Substitutions in a minibinder for an ArsR/SmtB family regulator

The target was a metalloregulator ArsR/SmtB family transcription factor from Pelagibacterium, possibly a single domain of it.

Target sequence: MIRKTLMLSGTQLNSLAEVFRLLGDPNRLRIVMYCMDDPKSVGNIAEKLGLSQTLVSQHLRLLRGARIVVGKRQAKNVFYSVADDHVGGMIVDMVTRVKEGALLVDDVKIRVRPI

Starting design, a 70-residue minibinder: SKEEIEKIVFALLAIQDKLDDQVDALESLADNTESEKSKESYEKAIAAIKKIIGILDEIVSYYIKIAENQ

In silico complex, binder last:
Amino acid sequence: MIRKTLMLSGTQLNSLAEVFRLLGDPNRLRIVMYCMDDPKSVGNIAEKLGLSQTLVSQHLRLLRGARIVVGKRQAKNVFYSVADDHVGGMIVDMVTRVKEGALLVDDVKIRVRPI
Amino acid sequence: SKEEIEKIVFALLAIQDKLDDQVDALESLADNTESEKSKESYEKAIAAIKKIIGILDEIVSYYIKIAENQ
């Protein structure tokens, strides 16, 4: 039984699913995470992540279309940031979960550490 | 050349940006109209433009792959 607070219209469910589909790409996820500290230009992102500017630009357009990021033009550049605290908070929560799972694995009796 | 393909990609992305602006404007018109006929017309135009944007997404993806293989 789906809790009442989780009930969505078909349109809302499709929009939510699209957000997860887009964030499921490692490069799009890296872009969003890099934009969480402060706004970044296409050039900033491409240089930092080692991706082409065309690929970054396409990813940013997709992310903007799903309202995961927003772009603000300043002079000749557009700077991108995460759209709201809900998206940012979700990413932080999932990063925390991943780190806690890694710490839990390290705390279990058998430690596995890749060399 | 890779540079020529990249110029095409940036041009297509710029076209998509302008189409996004048109969608935003039409959404505002749809939200602010009392006329159900006008609202339906705006919504039909929005749907058509979004379809064009989607086709352009596919074309941009093809050109990026070509550029990366150069």

Every structure and outcome here reflects how a prediction model saw the interface, and none was measured in a laboratory.

Variant 1. With Q16->N in the binder's first helix, predicted affinity fell relative to the starting design. Q16 had rested against target R61, but with asparagine the model could not place the binder reliably. Asparagine keeps the amide on a side chain one carbon shorter, so reach may have mattered here. Q16 was kept.

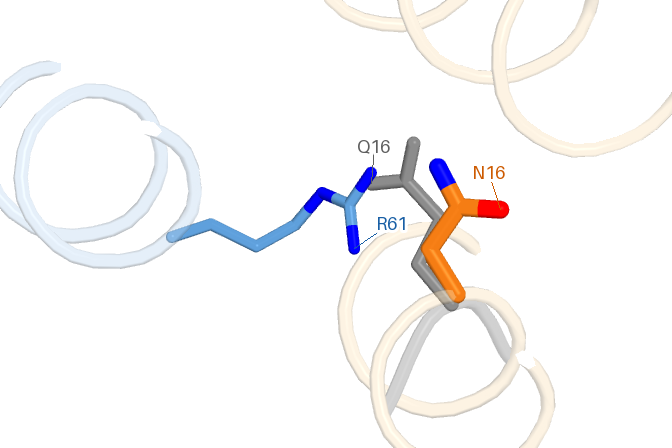
Q16->N beside target R61, with the old side chain in gray, the new one in orange and target residues in blue, as in all the close-ups. In every panel, a dashed line is a polar contact in that particular model; the description keeps to bonds found in a majority of the models.

Variant 2. V60->I, in the binder's second helix, was predicted to be deleterious. V60 had lain against target Q58, and the variant had no dependable binding mode. Both side chains are hydrophobic and branched, which suggests that there was little room for the extra carbon of isoleucine. Valine stayed.

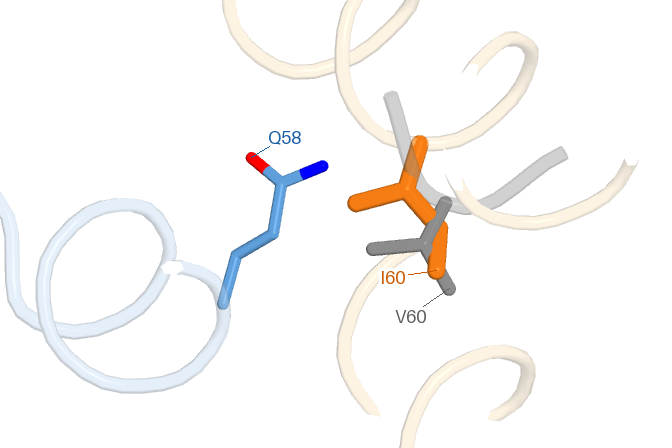
V60->I next to target Q58.

Variant 3. The substitution F10->H in the first helix made the binder less likely to bind, by the model. The phenyl ring had covered target Q53 and T54, whereas histidine left the binder's position uncertain. Its smaller, more polar ring was probably a poorer partner for the nonpolar parts of those residues. F10 was retained.

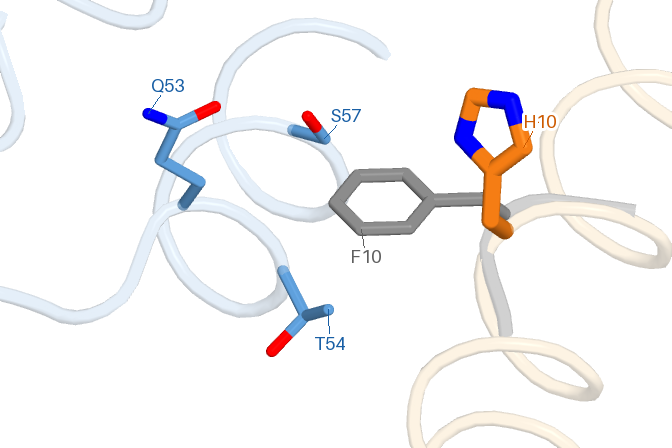
F10->H with target Q53, T54 and S57.

Variant 4. When I64->Y was made in the second helix, the modelled interface deteriorated. Binder I64 had nestled among target T54, L55 and Q58, and no trustworthy complex emerged with tyrosine. A long, flat ring tipped with a hydroxyl may not have fitted a space suited to a compact aliphatic group. The substitution was dropped.

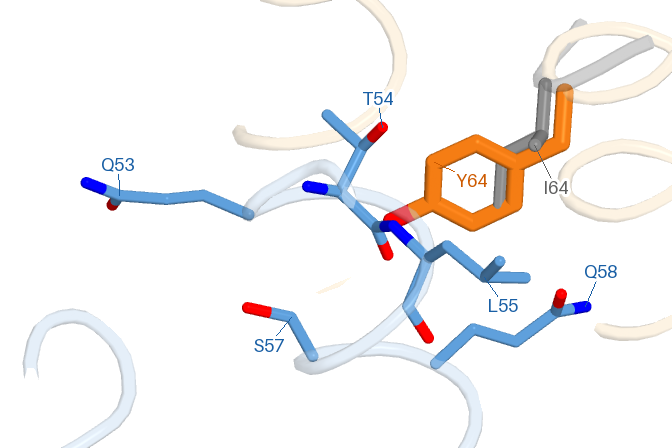
I64->Y, with the variant overlaid on the earlier design's pose, among target Q53, T54, L55, S57 and Q58.

Variant 5. I53->T, also in the second helix, was predicted to be about neutral. Binder I53 had only grazed target R61, while threonine formed a hydrogen bond with it. Elsewhere, target R64 lost its salt bridge to binder D17 and gained one to binder D24. The new polar contacts brought no clear net benefit, and the starting design remained the best design so far.

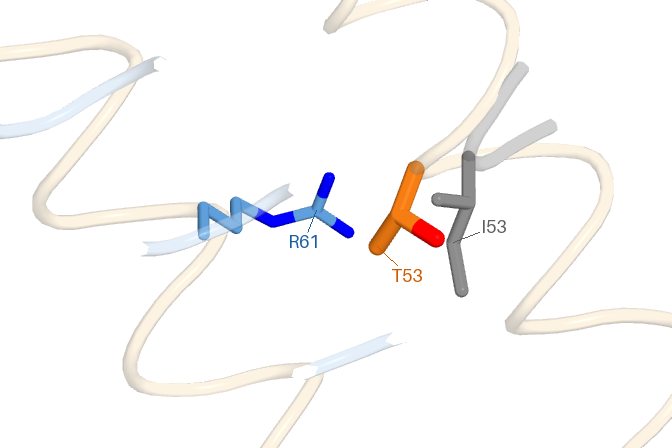
I53->T near target R61.

Variant 6. F10->Q lowered predicted affinity. Where the binder's phenylalanine had met target Q53 and T54, glutamine gave no well-defined arrangement of the two proteins. An amide could in principle hydrogen bond to these polar residues, but a broad nonpolar face seemed to serve them better. Phenylalanine was kept again.

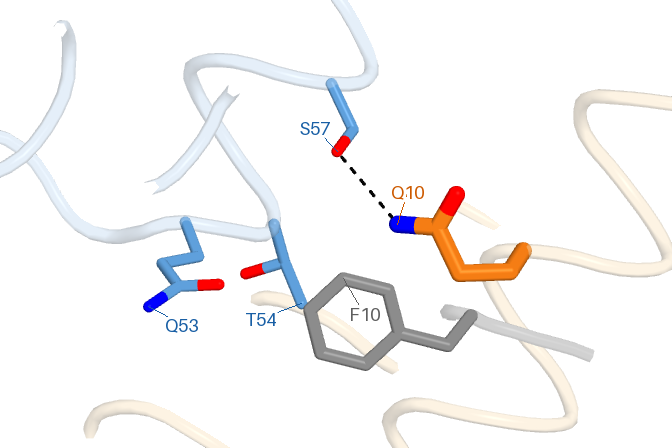
F10->Q alongside target Q53, T54 and S57.

Variant 7. For D20->Y in the first helix, the model judged binding less likely. Binder D20 had formed salt bridges with target R61 and R64, and the tyrosine variant could not be docked with confidence. The substitution both removed a negative charge and added a bulky ring, so this variant alone could not show which change mattered. It was not carried forward.

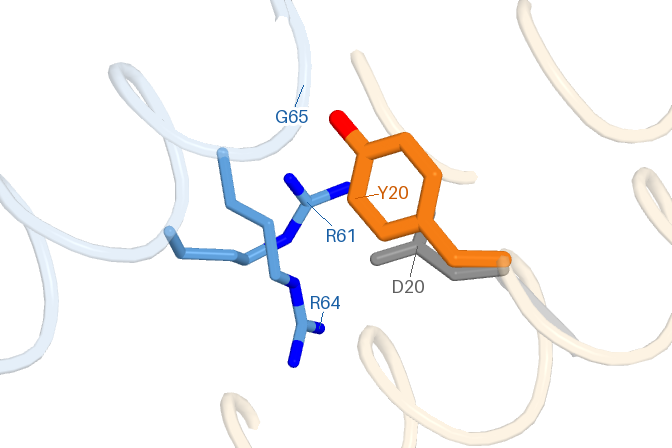
D20->Y, with the variant superimposed on the earlier design's pose, near target R61, R64 and G65.

Variant 8. E68->S, near the end of the second helix, left predicted affinity essentially unchanged. Binder E68 had only brushed target S52 and L55, and serine made no consistent contact at all. Binder F10 picked up target S57 and binder D24 paired with target R67, while binder D57 lost its hydrogen bond to the backbone of target Q58. The glutamate had apparently contributed little, but with nothing gained, the starting design was kept.

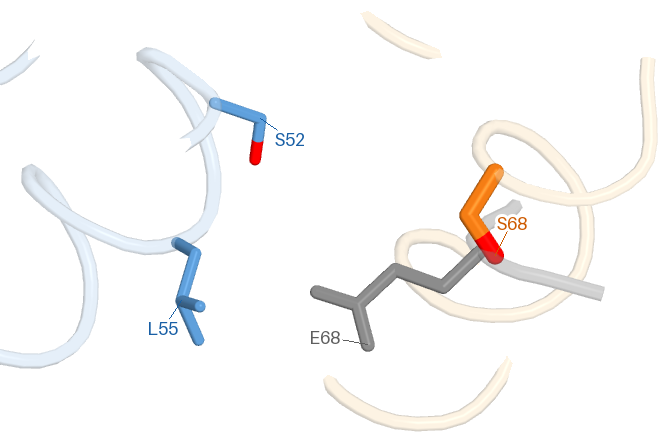
E68->S close to target S52 and L55.

Variant 9. L13->Q in the first helix was deleterious in the prediction. Binder L13 had sat against target S57, and with glutamine the model found no convincing placement. The two side chains are similar in size, so the loss of leucine's branched, nonpolar tip was a plausible cause. L13 stayed.

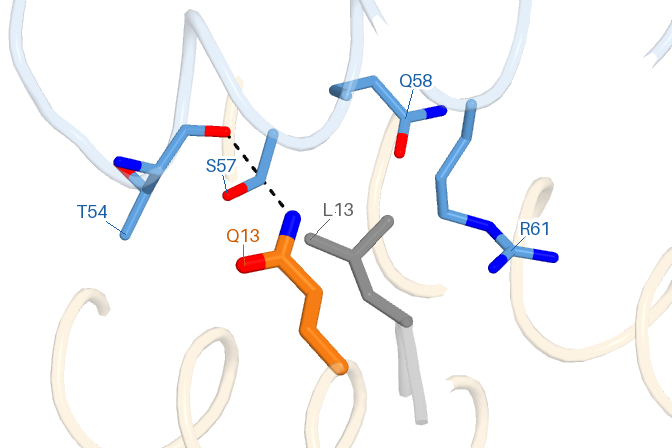
L13->Q facing target T54, S57, Q58 and R61.

Variant 10. With E68->D, predicted affinity rose. In place of glutamate's glancing contact with target S52 and L55, the binder's aspartate formed a hydrogen bond to S52, a loop residue. The shorter side chain probably held its carboxylate at a better distance and with less flexibility, whereas serine at this position had made no such bond. This variant became the best design so far, and D68 was carried forward.

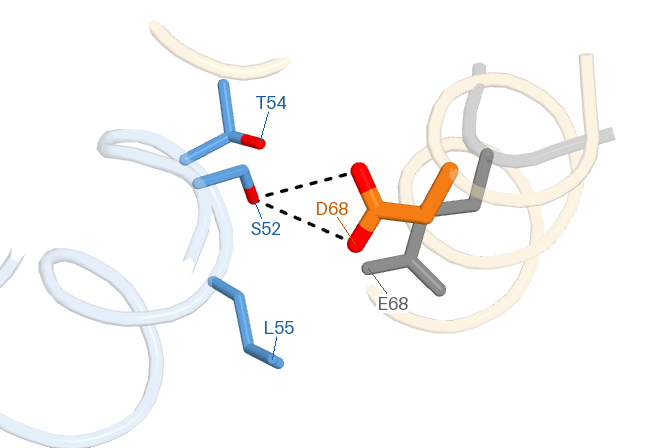
E68->D with target S52, T54 and L55.

Variant 11. F10->A made the modelled interface deteriorate sharply compared with the D68 design. The ring that had covered target Q53 and T54 was cut back to a methyl group, and the binder no longer had a reliable position. Alanine is nonpolar and favors helices, so the missing surface area was the likely problem. F10 was retained.

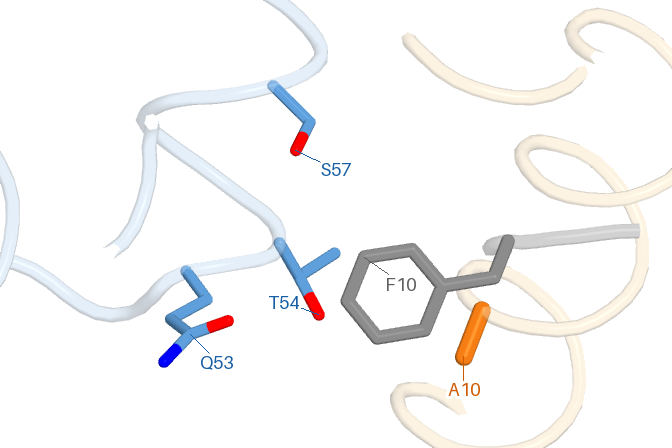
F10->A opposite target Q53, T54 and S57.

Variant 12. E6->H, early in the first helix, caused a large fall in predicted affinity. Binder E6 had leaned on target T54 without any salt bridge, and histidine left the complex unresolved. A rigid ring may have fitted less well than the flexible glutamate, or the charge may have mattered, but this modest contact did not explain so large an effect. E6 was kept.

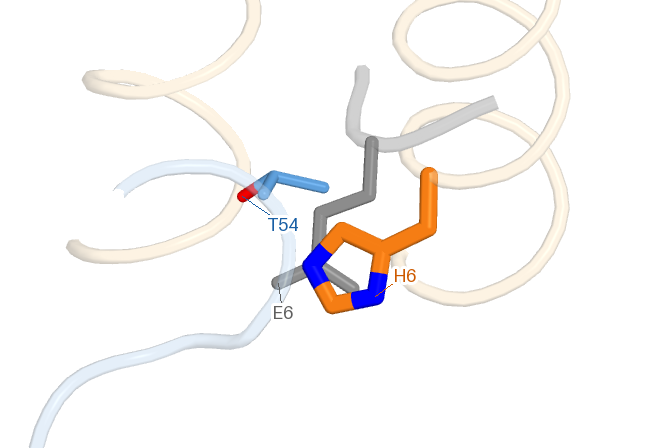
E6->H next to target T54.

Variant 13. L13->D was predicted to be strongly deleterious. In the best design so far, binder L13 touched target S57 and Q58, and the aspartate variant yielded no credible complex. Although target R61 was nearby, a short, charged side chain would be costly to bury and would offer little nonpolar surface. The result agreed with that for glutamine, and leucine remained.

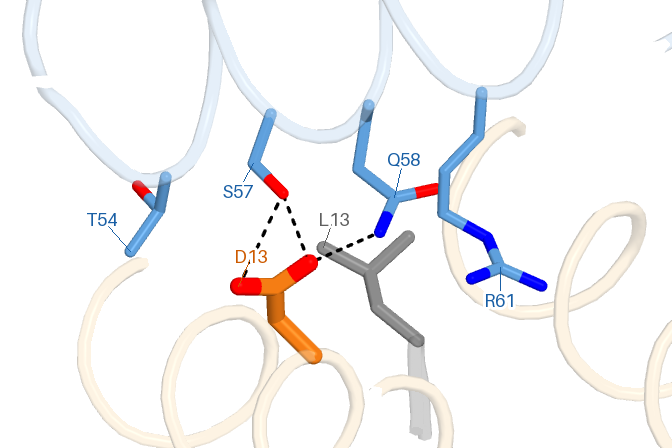
L13->D among target T54, S57, Q58 and R61.

Variant 14. By the model, F10->R left the binder far less likely to bind. The binder's ring against target Q53 and T54 gave way to a long, charged side chain, and the docking became uncertain. Arginine is large, so bulk alone evidently could not stand in for a hydrophobic ring. The substitution was discarded.

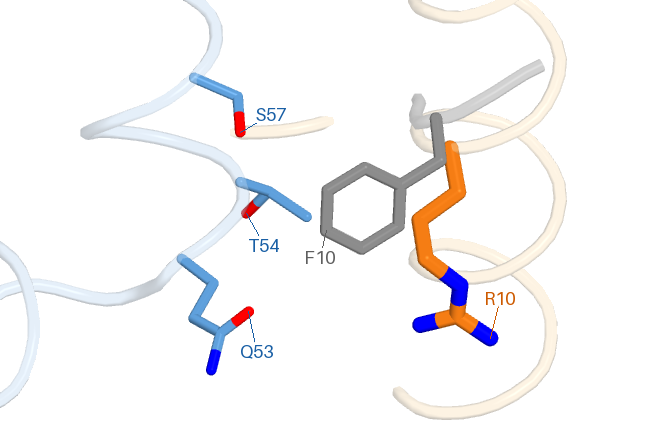
F10->R beside target Q53, T54 and S57.

Variant 15. Predicted affinity fell steeply with F10->N. Asparagine offered a small polar group where the binder's phenylalanine had met target Q53 and T54, and the model again settled on no clear binding mode. Together with histidine, glutamine, alanine and arginine, it pointed to a need for both size and hydrophobicity at this position. The D68 design remained the best design so far.

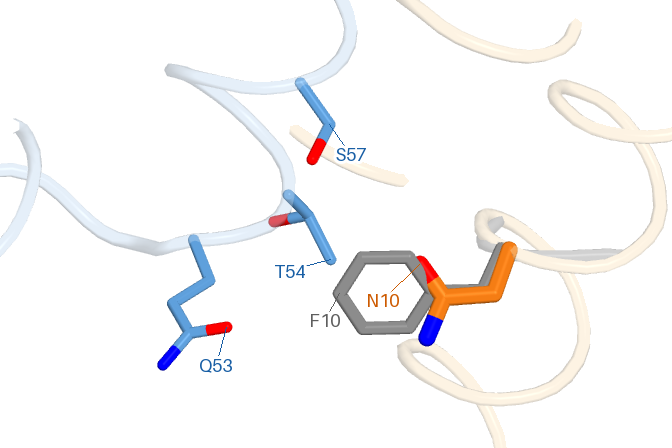
F10->N, with the variant placed on the earlier design's pose, near target Q53, T54 and S57.

Variant 16. After D20->L, the modelled interface improved. Binder D20, which in the D68 design formed a salt bridge with target R61, gave way to a leucine lying against target R64 and G65. Binder L13 now reached R61, binder D17 hydrogen bonded to the backbone of R64, and binder D21 formed a salt bridge with R64, while binder Q16 lost its hydrogen bond to R61. Glycine leaves an open spot on a helix, and leucine may have filled it while covering the arginine's aliphatic stem. The charge was thus dispensable here, hinting that tyrosine had been the wrong size or shape, though it was tried in an earlier background. L20 was carried forward with D68.

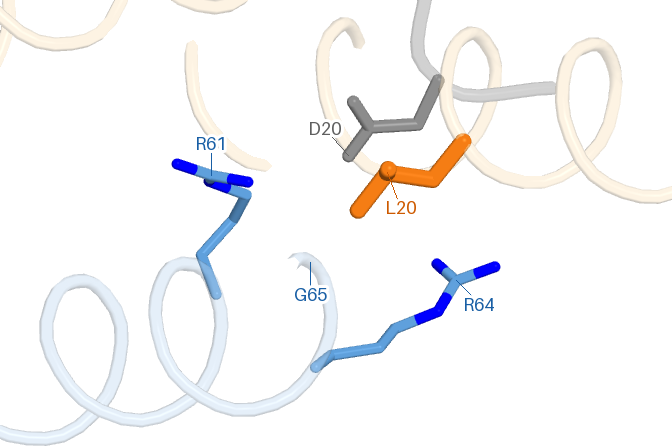
D20->L with target R61, R64 and G65.

Variant 17. D24->F, further along the first helix, raised predicted affinity greatly. Binder D24 had formed salt bridges with target R64 and with R67, a loop residue, and phenylalanine lay against the same arginines instead. Exposed salt bridges often yield little because water competes for the charges, whereas an aromatic ring can bury arginine's stem and interact with its flat, positive head. That probably accounted for the gain. This variant, with L20, F24 and D68, became the best design so far.

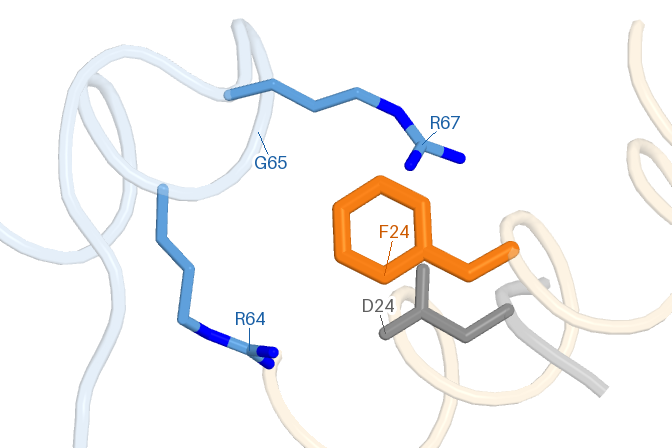
D24->F alongside target R64, G65 and R67.

Variant 18. L13->F was predicted to be severely deleterious. Binder L13 had contacted target S57, Q58 and R61, while phenylalanine kept S57 and Q58 but touched T54 instead of R61. Binder E6 lost contact with target T54, binder I64 with target L55, and binder D68 lost its hydrogen bond to target S52. The larger ring may have wedged that end of the interface apart, so hydrophobicity alone was not enough at this position. Leucine was retained.

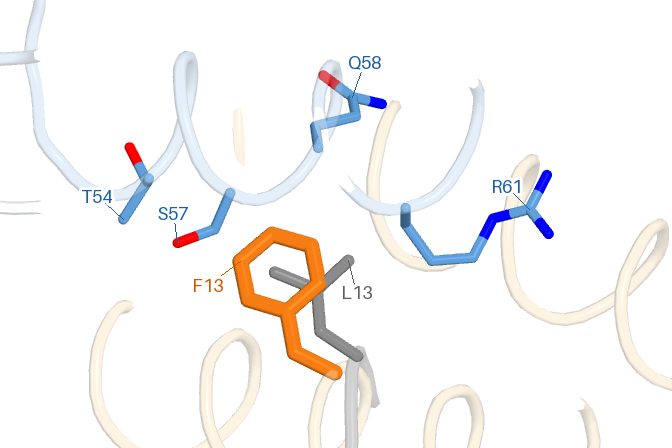
L13->F against target T54, S57, Q58 and R61.

The best design overall was variant 17, which carried D20->L, D24->F and E68->D. It had a confidently modelled interface and was far more likely to bind than the starting design, by the model.

Final sequence: SKEEIEKIVFALLAIQDKLLDQVFALESLADNTESEKSKESYEKAIAAIKKIIGILDEIVSYYIKIADNQ

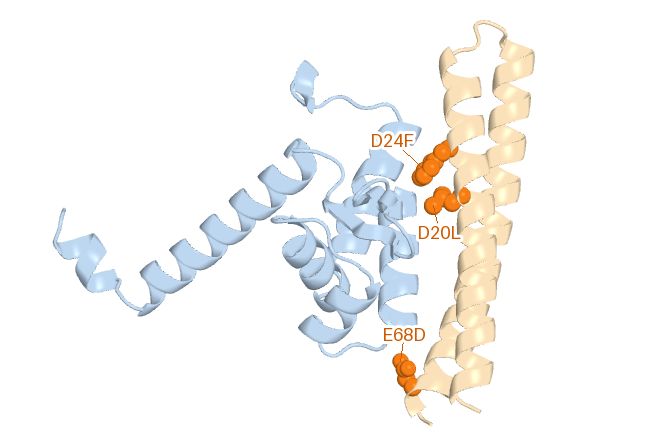
The whole final complex, with the target in pale blue, the binder in pale orange and the side chains that differ from the start as orange spheres.

The predictions favored a close, largely nonpolar fit along the target helix from Q53 to G65. On the binder, this meant a large hydrophobic ring at F10 over target Q53 and T54, a medium aliphatic side chain at L13 against target S57, Q58 and R61, and compact branched residues at V60 and I64 around target Q58. Binder E6, on target T54, and binder Q16, on target R61, were also preferred to the one alternative tried at each.

Around target R64, G65 and R67, the model favored leucine at binder position 20 and phenylalanine at 24 over aspartates. Acidic partners remained nearby, with binder D17 and D21 pairing with R64, E27 with R67 and D57 with R61, although these were not tested by substitution. At the other end, a short carboxylate at binder position 68 suited target S52. The changes to avoid, according to the predictions, were small, polar or charged residues at binder position 10, polar or charged ones at 13, and added bulk in the form of phenylalanine at 13, isoleucine at 60 or tyrosine at 20 or 64.